Tuning a nanobody against an acidic surface of a bacterial N-acetyltransferase

The site on this bacterial N-acetyltransferase poses an awkward chemical problem. Its strands and loops are rich in glutamate and aspartate, with histidines, a lysine and a tryptophan among them. Charged groups are comfortable in water, so a binder has to repay the cost of covering them while also fitting the rings in between. Every binding effect described here, like every structure, comes from computation rather than measurement.

Target sequence: MNIKNEEHGAKGAFFIEGDDGEWIAEMTYRKIAGGSTIIVDHTEVDDSLQGKGVGKDLVEAGVDFARKNNIKIVAQCSFAKKVIDETPEFQDVLAD

Starting nanobody (VHH): EVQLVESGGGLVQPGGSLRLSCAASGRPVSSLIMAWYRQAPGKGRELVAGIMGRGRTYYADSVKGRFTISRDNAKNTLYLQMNSLRPEDTAVYYCVATLPFYYDVPDVPESEWAYWGQGTLVTVSS

Predicted structure:
């Protein structure tokens, strides 16, 4: 599965496309503080992808993106928050 | 890049029906959140109905049970079937779209819809 990233204005997402271009899994965020912080506000995975660890893969993509760009993450999404809380190696990107 | 072109507006008597179409280009309609806004004379714009990329729909209370939003992915077209039309449905109807950065159609602020059609006039009058 190929995780893509798109942004428009202050909004962005990490996502997986289905055959018709629809987003079948996504983790969305908005940029604040001039783009140095992102607020992860939603994670959704289509039923066809359940049980494959796709949600965690999306969070990992967001963490990797944040590291590469010196961005901090606020996890408002409960799923993303849980994944990061359970994964100490992801916690270096958390905002204060 | 994304272009939206509405058609199907016109004059109809109360109780009648119209189907609005919105032909999209540039991206598959399934990759977008899409909606219809309307603006009656002298009023602000209001969200009428919308559809998420995976197909979940939304309807304003004023149109529930009378309007149906749908799309045809093969034709890359969004539709609004309007039944039991009333004079208060008179408005310019706008097709709008944005990328799926939002969980539900009502969560999209009016200013955050990236693409707007030119509008099509619906007049419901005796």
């Amino acid at each position: 599965m190929n995780i893509k990233n798109e942004e428009h204005g202050a909004k962005g997402a990490f996502f997986i496309e289905g055959d018709d271009g629809e987003w079948i899994a996504e983790m969305t965020y908005r940029k604040i503080a001039g783009g140095s912080t992102i607020i992860v506000d939603h994670t959704e995975v289509d039923d066809s992808l359940q049980g494959k660890g796709v949600g965690k893969d999306l969070v990992e993509a967001g963490v990797d993106f944040a590291r590469k760009n010196n961005i901090k993450i606020v996890a408002q999404c409960s799923f993303a928050k849980k994944v990061i809380d359970e994964t100490p190696e992801f916690q270096d990107v958390l905002a204060d | 890049e994304v272009q939206l072109v509405e058609s199907g507006g016109g004059l109809v008597q109360p109780g009648g029906s119209l189907r609005l179409s919105c032909a999209a280009s540039g991206r598959p309609v399934s990759s977008l959140i899409m909606a219809w806004y309307r603006q009656a004379p002298g009023k602000g714009r209001e969200l009428v109905a919308g559809i998420m990329g995976r197909g979940r729909t939304y309807y304003a209370d004023s149109v529930k049970g009378r309007f149906t939003i749908s799309r045809d992915n093969a034709k890359n077209t969004l539709y609004l079937q309007m039944n039991s039309l009333r004079p208060e449905d008179t408005a310019v109807y706008y097709c709008v779209a944005t990328l799926p950065f939002y969980y539900d159609v009502p969560d999209v602020p009016e200013s955050e819809w990236a693409y707007w059609g030119q509008g099509t006039l619906v007049t419901v009058s005796s």

Residues are numbered sequentially along each chain, without an antibody numbering scheme. At the start, the binder's CDR1 pairs R27 with target E6 and hydrogen-bonds S30 to the backbone of target D20. In CDR2, R54 meets target E26 and E44, while CDR3 lies across target H8, K11, W23 and H42, with binder F101 making the broadest contact. All mutations are in the binder, and each mutant is compared with the parent sequence, meaning the best design up to that point.

1. Following P100T, the complex with the target is predicted to be far less stable. In the parent sequence, this CDR3 proline rests against target W23; with threonine, the binder cannot be placed reliably. Proline restrains the backbone and offers a nonpolar ring to the indole, and threonine probably replaces neither function. The mutation is dropped.

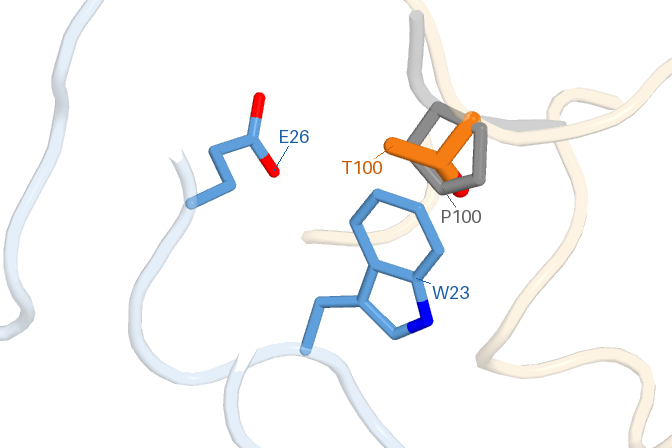
P100T beside target W23 and E26, with the old side chain in gray, the new one in orange and target residues in blue. In every panel, a dashed line is a polar contact in that particular model; some don't hold up in repeat predictions, and the text doesn't count them.

2. Against the target, S30N/L99R/Y103R makes for a worse predicted binder. In CDR3, R99 gains a salt bridge to target E6 and contact with W23, R103 still meets target H42, and F101 adds a backbone hydrogen bond to target K11. However, N30 loses the bond to target D20, and binder R27 loses its bridge to E6. R99 may simply displace R27, though the three effects cannot be separated here. The parent sequence stays.

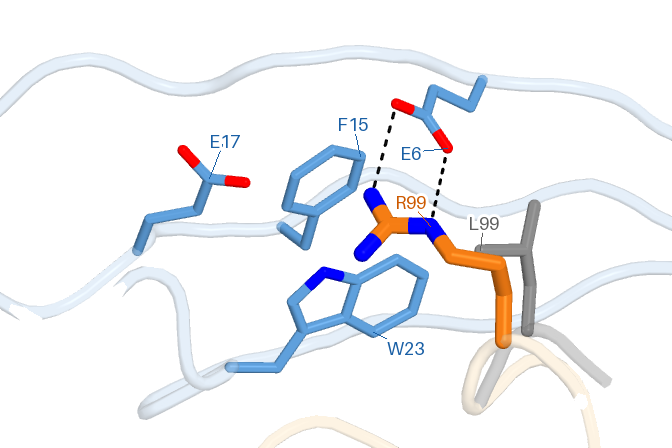
L99R with target E6, F15, E17 and W23.

3. If R56K/P100A/Y102R is engineered into this binder, the target is expected to find it a much looser partner. Beforehand, R56 in CDR2 has no steady contact, P100 lies against target W23, and Y102 in CDR3 against target K11. The mutant has no dependable binding geometry to inspect. Losing P100 again is a plausible cause, but the other mutations may contribute. None is kept.

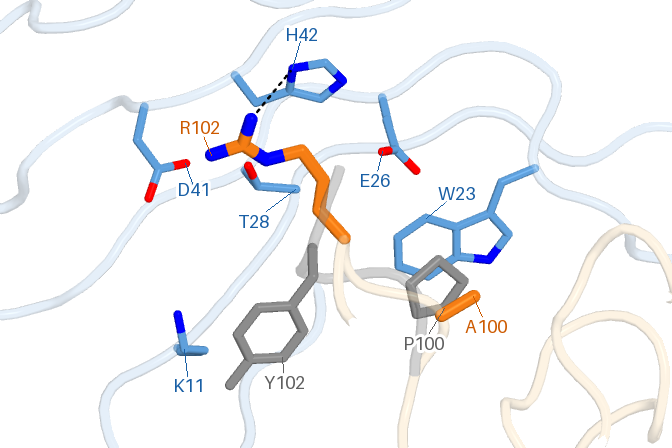
Y102R and P100A with target K11, W23, E26, T28, D41 and H42.

4. Introduced into the binder, R27K gives a predicted affinity that is essentially conserved. Lysine makes the same salt bridge from CDR1 to target E6 as arginine, suggesting that the positive charge matters more than the shape of the group carrying it. With no clear gain, R27 remains.

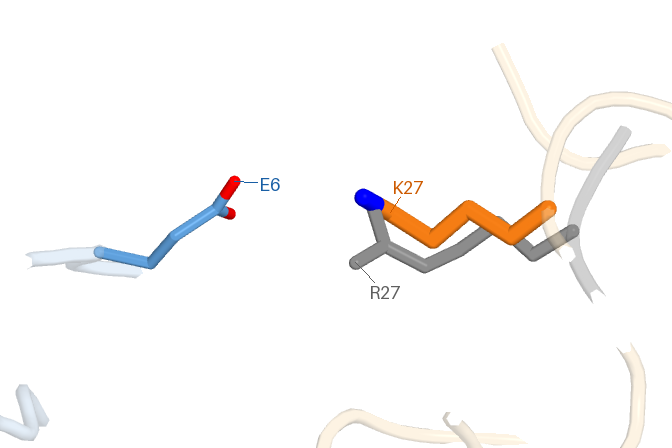
R27K with target E6.

5. Following S31R/L99E/P100R, the modelled complex is much less stable. Originally, S31 in CDR1 only brushes target G21 and E22, L99 grazes target E6, and P100 sits on target W23. No trustworthy arrangement emerges for the mutant. A carboxylate near E6 could be repelled, and the proline is gone once more, but neither explanation is isolated. The set is discarded.

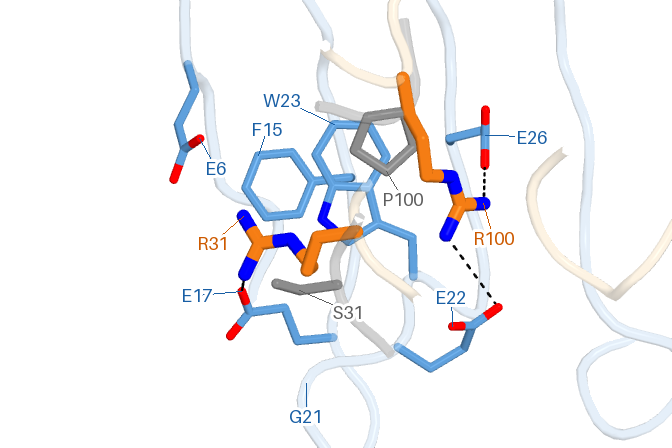
S31R and P100R with target E6, F15, E17, G21, E22, W23 and E26.

6. Against the target, R54K makes for a binder of about the same computed strength. The CDR2 arginine forms salt bridges with target E26 and E44 and a hydrogen bond to the W23 backbone. Lysine gives up that bond and bridges target E44 and D46 instead. This acidic cluster seems able to accommodate a cation in more than one way. R54 is retained.

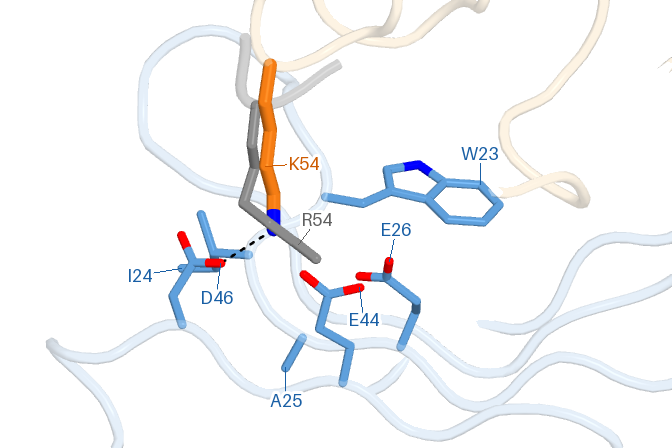
R54K with target W23, I24, A25, E26, E44 and D46.

7. If A114K is engineered into this binder, the target is predicted to find it a looser partner. Both alanine and lysine at this CDR3 position lie against target H8, so the contacts do not explain the loss. One possibility is that the lysine's charge is partly shielded from water without an acidic partner. The parent sequence is unchanged.

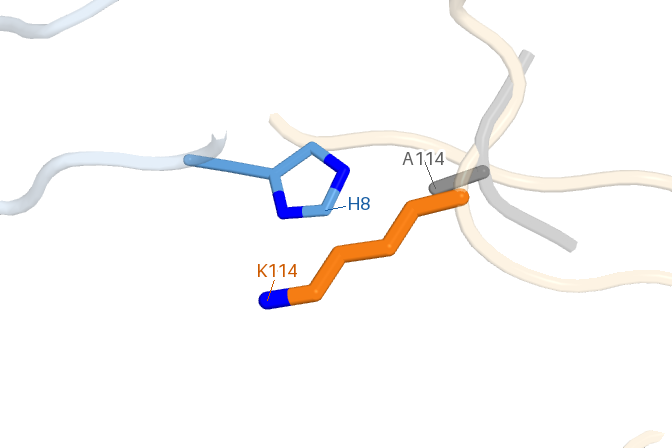
A114K with target H8.

8. Introduced into the binder, R54G compromises the predicted affinity. Glycine makes no lasting contact, so the salt bridges to target E26 and E44 disappear, along with the bond to the W23 backbone. Since lysine does without that hydrogen bond at no clear cost, the missing charge pairing is the likelier cause. R54 stays.

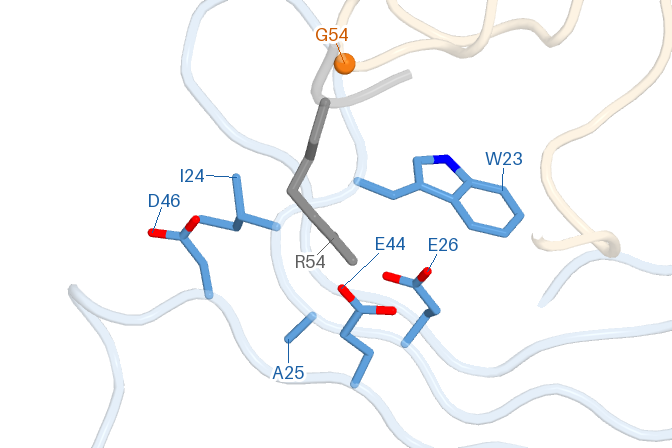
R54G with target W23, I24, A25, E26, E44 and D46.

9. Following A114L, the complex is computed to be more stable. Leucine keeps the contact with target H8, while binder F101 lets go of that histidine and binder R54 gains a hydrogen bond to the target I24 backbone. Taken with A114K, this suggests that H8 suits a larger neighbour provided it is nonpolar. A114L joins the parent sequence.

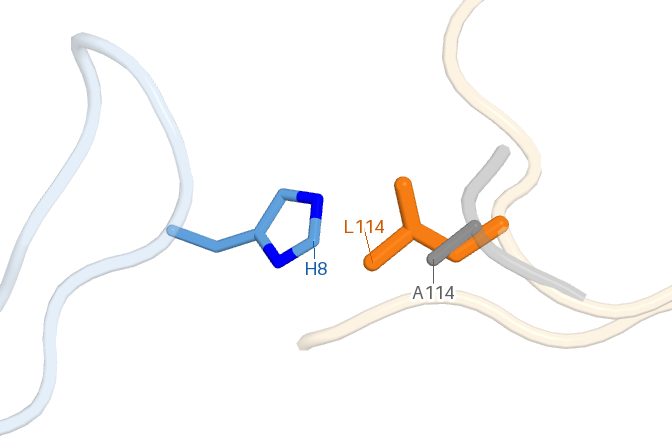
A114L with target H8.

10. Against the target, Y103P makes for a better predicted binder. Proline rests on target H42 just as tyrosine does, so the contacts alone do not account for the gain. The aromatic ring appears dispensable, and proline may hold CDR3 nearer its bound shape, lowering the cost of ordering the loop. Y103P is carried forward with A114L.

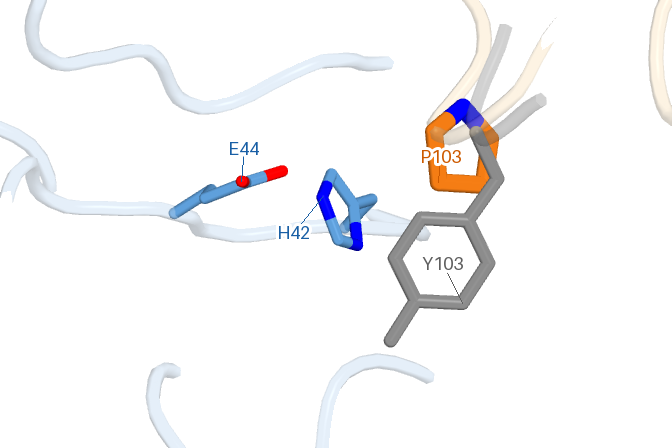
Y103P with target H42 and E44.

11. If P106L is engineered into this binder, the target is expected to hold it about as tightly as before. Neither residue makes a persistent target contact from this part of CDR3. Unlike P100, this proline seems to contribute little, whether through packing or loop shape. The parent sequence keeps P106.

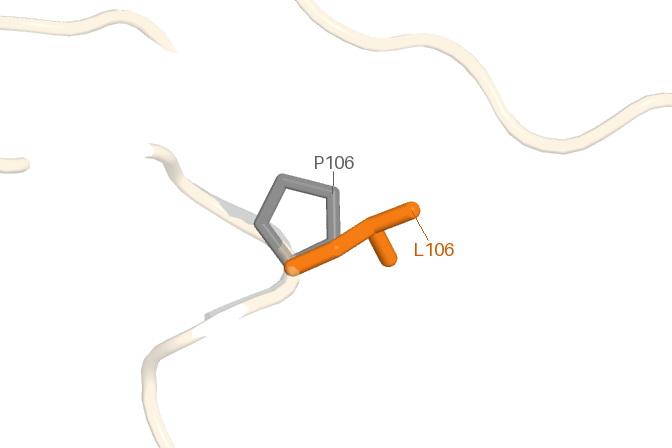
P106L, with no target residue close enough to be drawn.

12. Introduced into the binder, P100I severely compromises the computed affinity. Isoleucine still touches target W23, but binder R54 loses its bond to the target I24 backbone, and binder L99 loses the contact it has with target H8 in the current parent sequence. Hydrophobicity alone is apparently insufficient; proline probably shapes the loop so that other residues meet their partners. P100 stays.

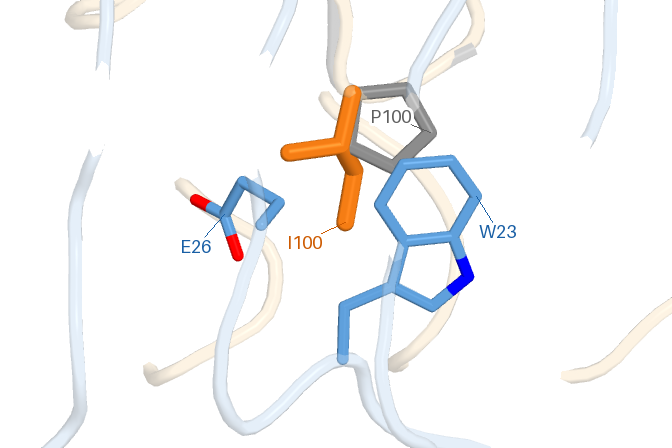
P100I with target W23 and E26.

13. Following S30N, the predicted complex is less stable. Serine fits against target D20 and E22 and hydrogen-bonds to the D20 backbone, whereas asparagine retains only the E22 contact. The larger amide probably fits poorly so close to this target loop. That may also explain part of the loss in mutant 2. The mutation is not kept.

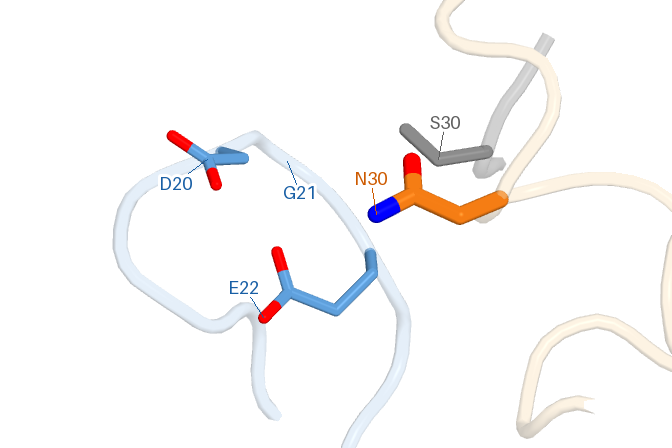
S30N with target D20, G21 and E22.

14. Against the target, S30K/S31N/G53Y makes for a far worse modelled binder. K30 swaps the backbone bond for a salt bridge with target D20, and N31 hydrogen-bonds to the backbone of target G21 and W23. In CDR2, where glycine only grazes target E22, Y53 meets target W23 and hydrogen-bonds to E26. Binder F101 also reaches target E6. These apparent gains do not explain the result, though crowding or the cost of dehydrating polar groups might. The parent sequence stands.

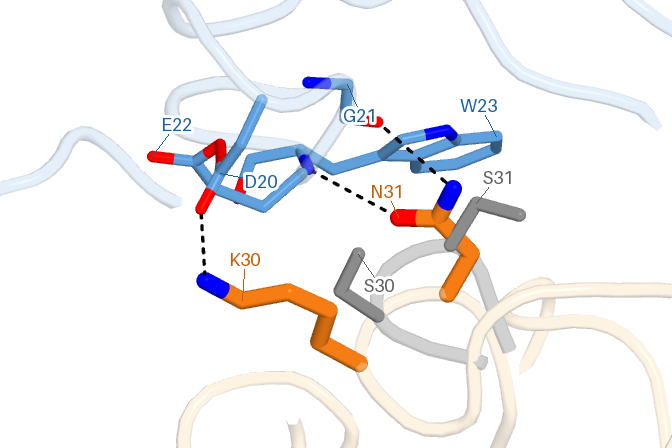
S30K and S31N with target D20, G21, E22 and W23.

15. If S31L is engineered into this binder, the target is predicted to find it a far looser partner. Leucine presses against target E22 and W23, which serine merely skims, and binder F101 gains contact with target E6. Next door, however, S30 loses its bond to the target D20 backbone. The added bulk plausibly pushes CDR1 out of position. S31 remains.

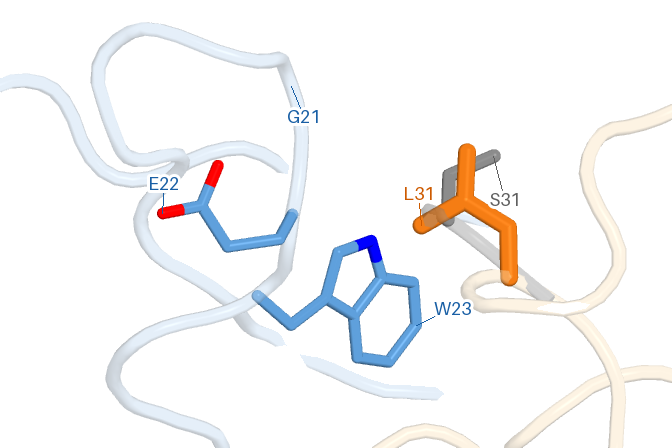
S31L with target G21, E22 and W23.

16. Introduced into the binder, R54E gives a predicted affinity that is badly compromised. The salt bridges to target E26 and E44 and the backbone bonds to W23 and I24 are lost, and a carboxylate now sits close to target E44. Electrostatics would explain the whole series: lysine is tolerated, glycine removes the attraction, and glutamate adds repulsion. R54 is kept.

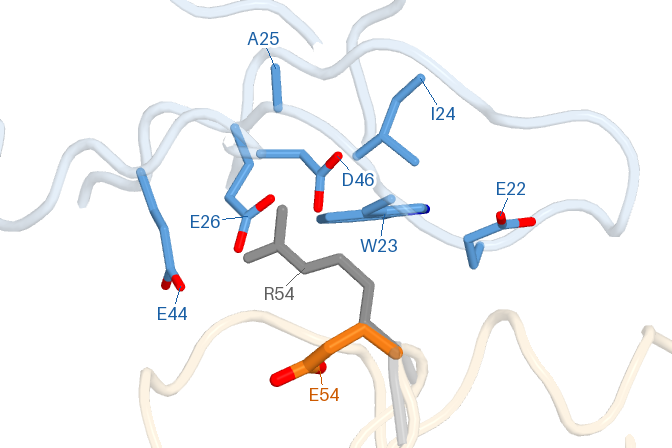
R54E with target E22, W23, I24, A25, E26, E44 and D46.

17. Following R27L, the complex is expected to be much less stable. Leucine cannot form the salt bridge to target E6 and finds no other steady partner. Binder S30 also slips off target E22, and binder L99 off target H8. Given that lysine is tolerated, a positive charge here probably anchors the neighbouring interface too. The mutation is dropped.

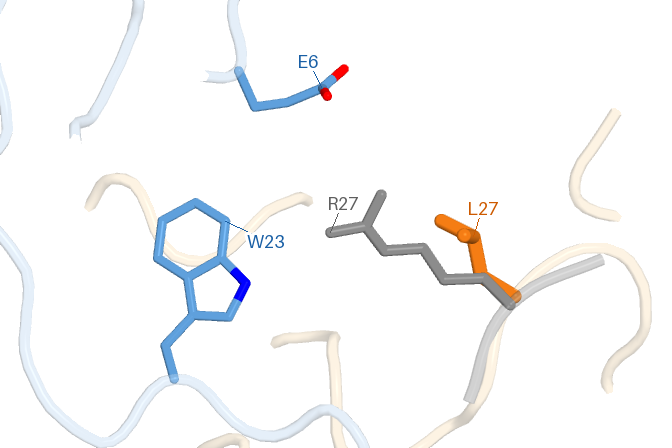
R27L with target E6 and W23.

18. Against the target, S30A/M52G/L99P makes for a better predicted binder. A30 stays against target D20 and E22 without the hydrogen bond, and P99 meets target E6 and W23 where leucine meets H8. Position 52 in CDR2 has no steady contact either way. Binder R54 trades its backbone bond with target I24 for one with E44 and adds a salt bridge to D46, while binder F101 reaches target E6. A stiffer CDR3 or a resettled CDR2 could be responsible, but no single mutation can take the credit. All three are kept.

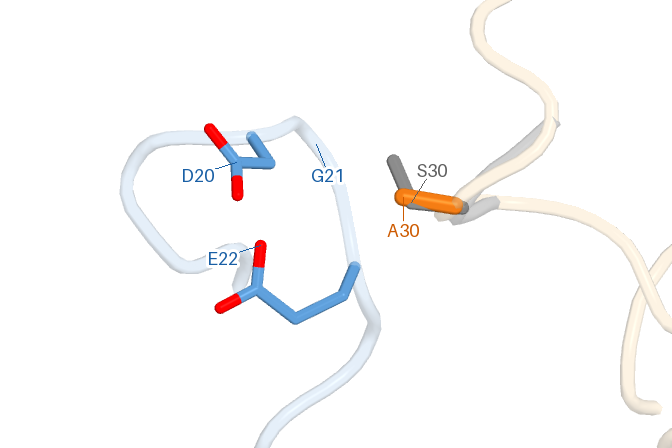
S30A with target D20, G21 and E22.

The best design overall carries S30A/M52G/L99P/Y103P/A114L. It is predicted to bind far better than the starting nanobody, and its confidently modelled interface also includes a salt bridge from binder R56 to target E44 and a backbone hydrogen bond between binder F101 and target K11.

Final sequence: EVQLVESGGGLVQPGGSLRLSCAASGRPVASLIMAWYRQAPGKGRELVAGIGGRGRTYYADSVKGRFTISRDNAKNTLYLQMNSLRPEDTAVYYCVATPPFYPDVPDVPESEWLYWGQGTLVTVSS

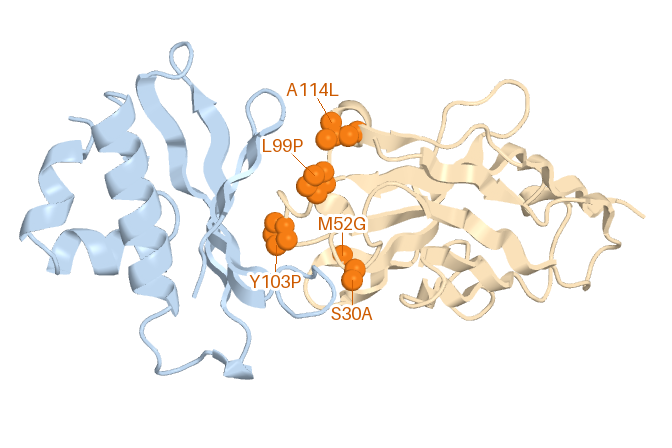
The whole final complex, with the target in pale blue, the binder in pale orange and the side chains that differ from the start as orange spheres.

For this target, the predictions favor positive charges at binder position 27, facing target E6, and at position 54, facing target E26, E44 and D46. Arginine or lysine serves at either. In CDR3, they favor proline at 100 against target W23, proline at 103 against target H42, and a nonpolar residue such as leucine at 114 against target H8. Binder F101 makes broad contact but is never varied, and A30, G52 and P99 are supported only as a set.

Beside the target's D20 to W23 loop, the predictions favor small side chains at binder positions 30 and 31. They argue against adding bulk there, replacing P100, putting lysine at 114, or removing either anchoring charge, and strongly against an acid at 54. New contacts do not reliably improve predicted binding on this surface, so judge each one together with what it displaces.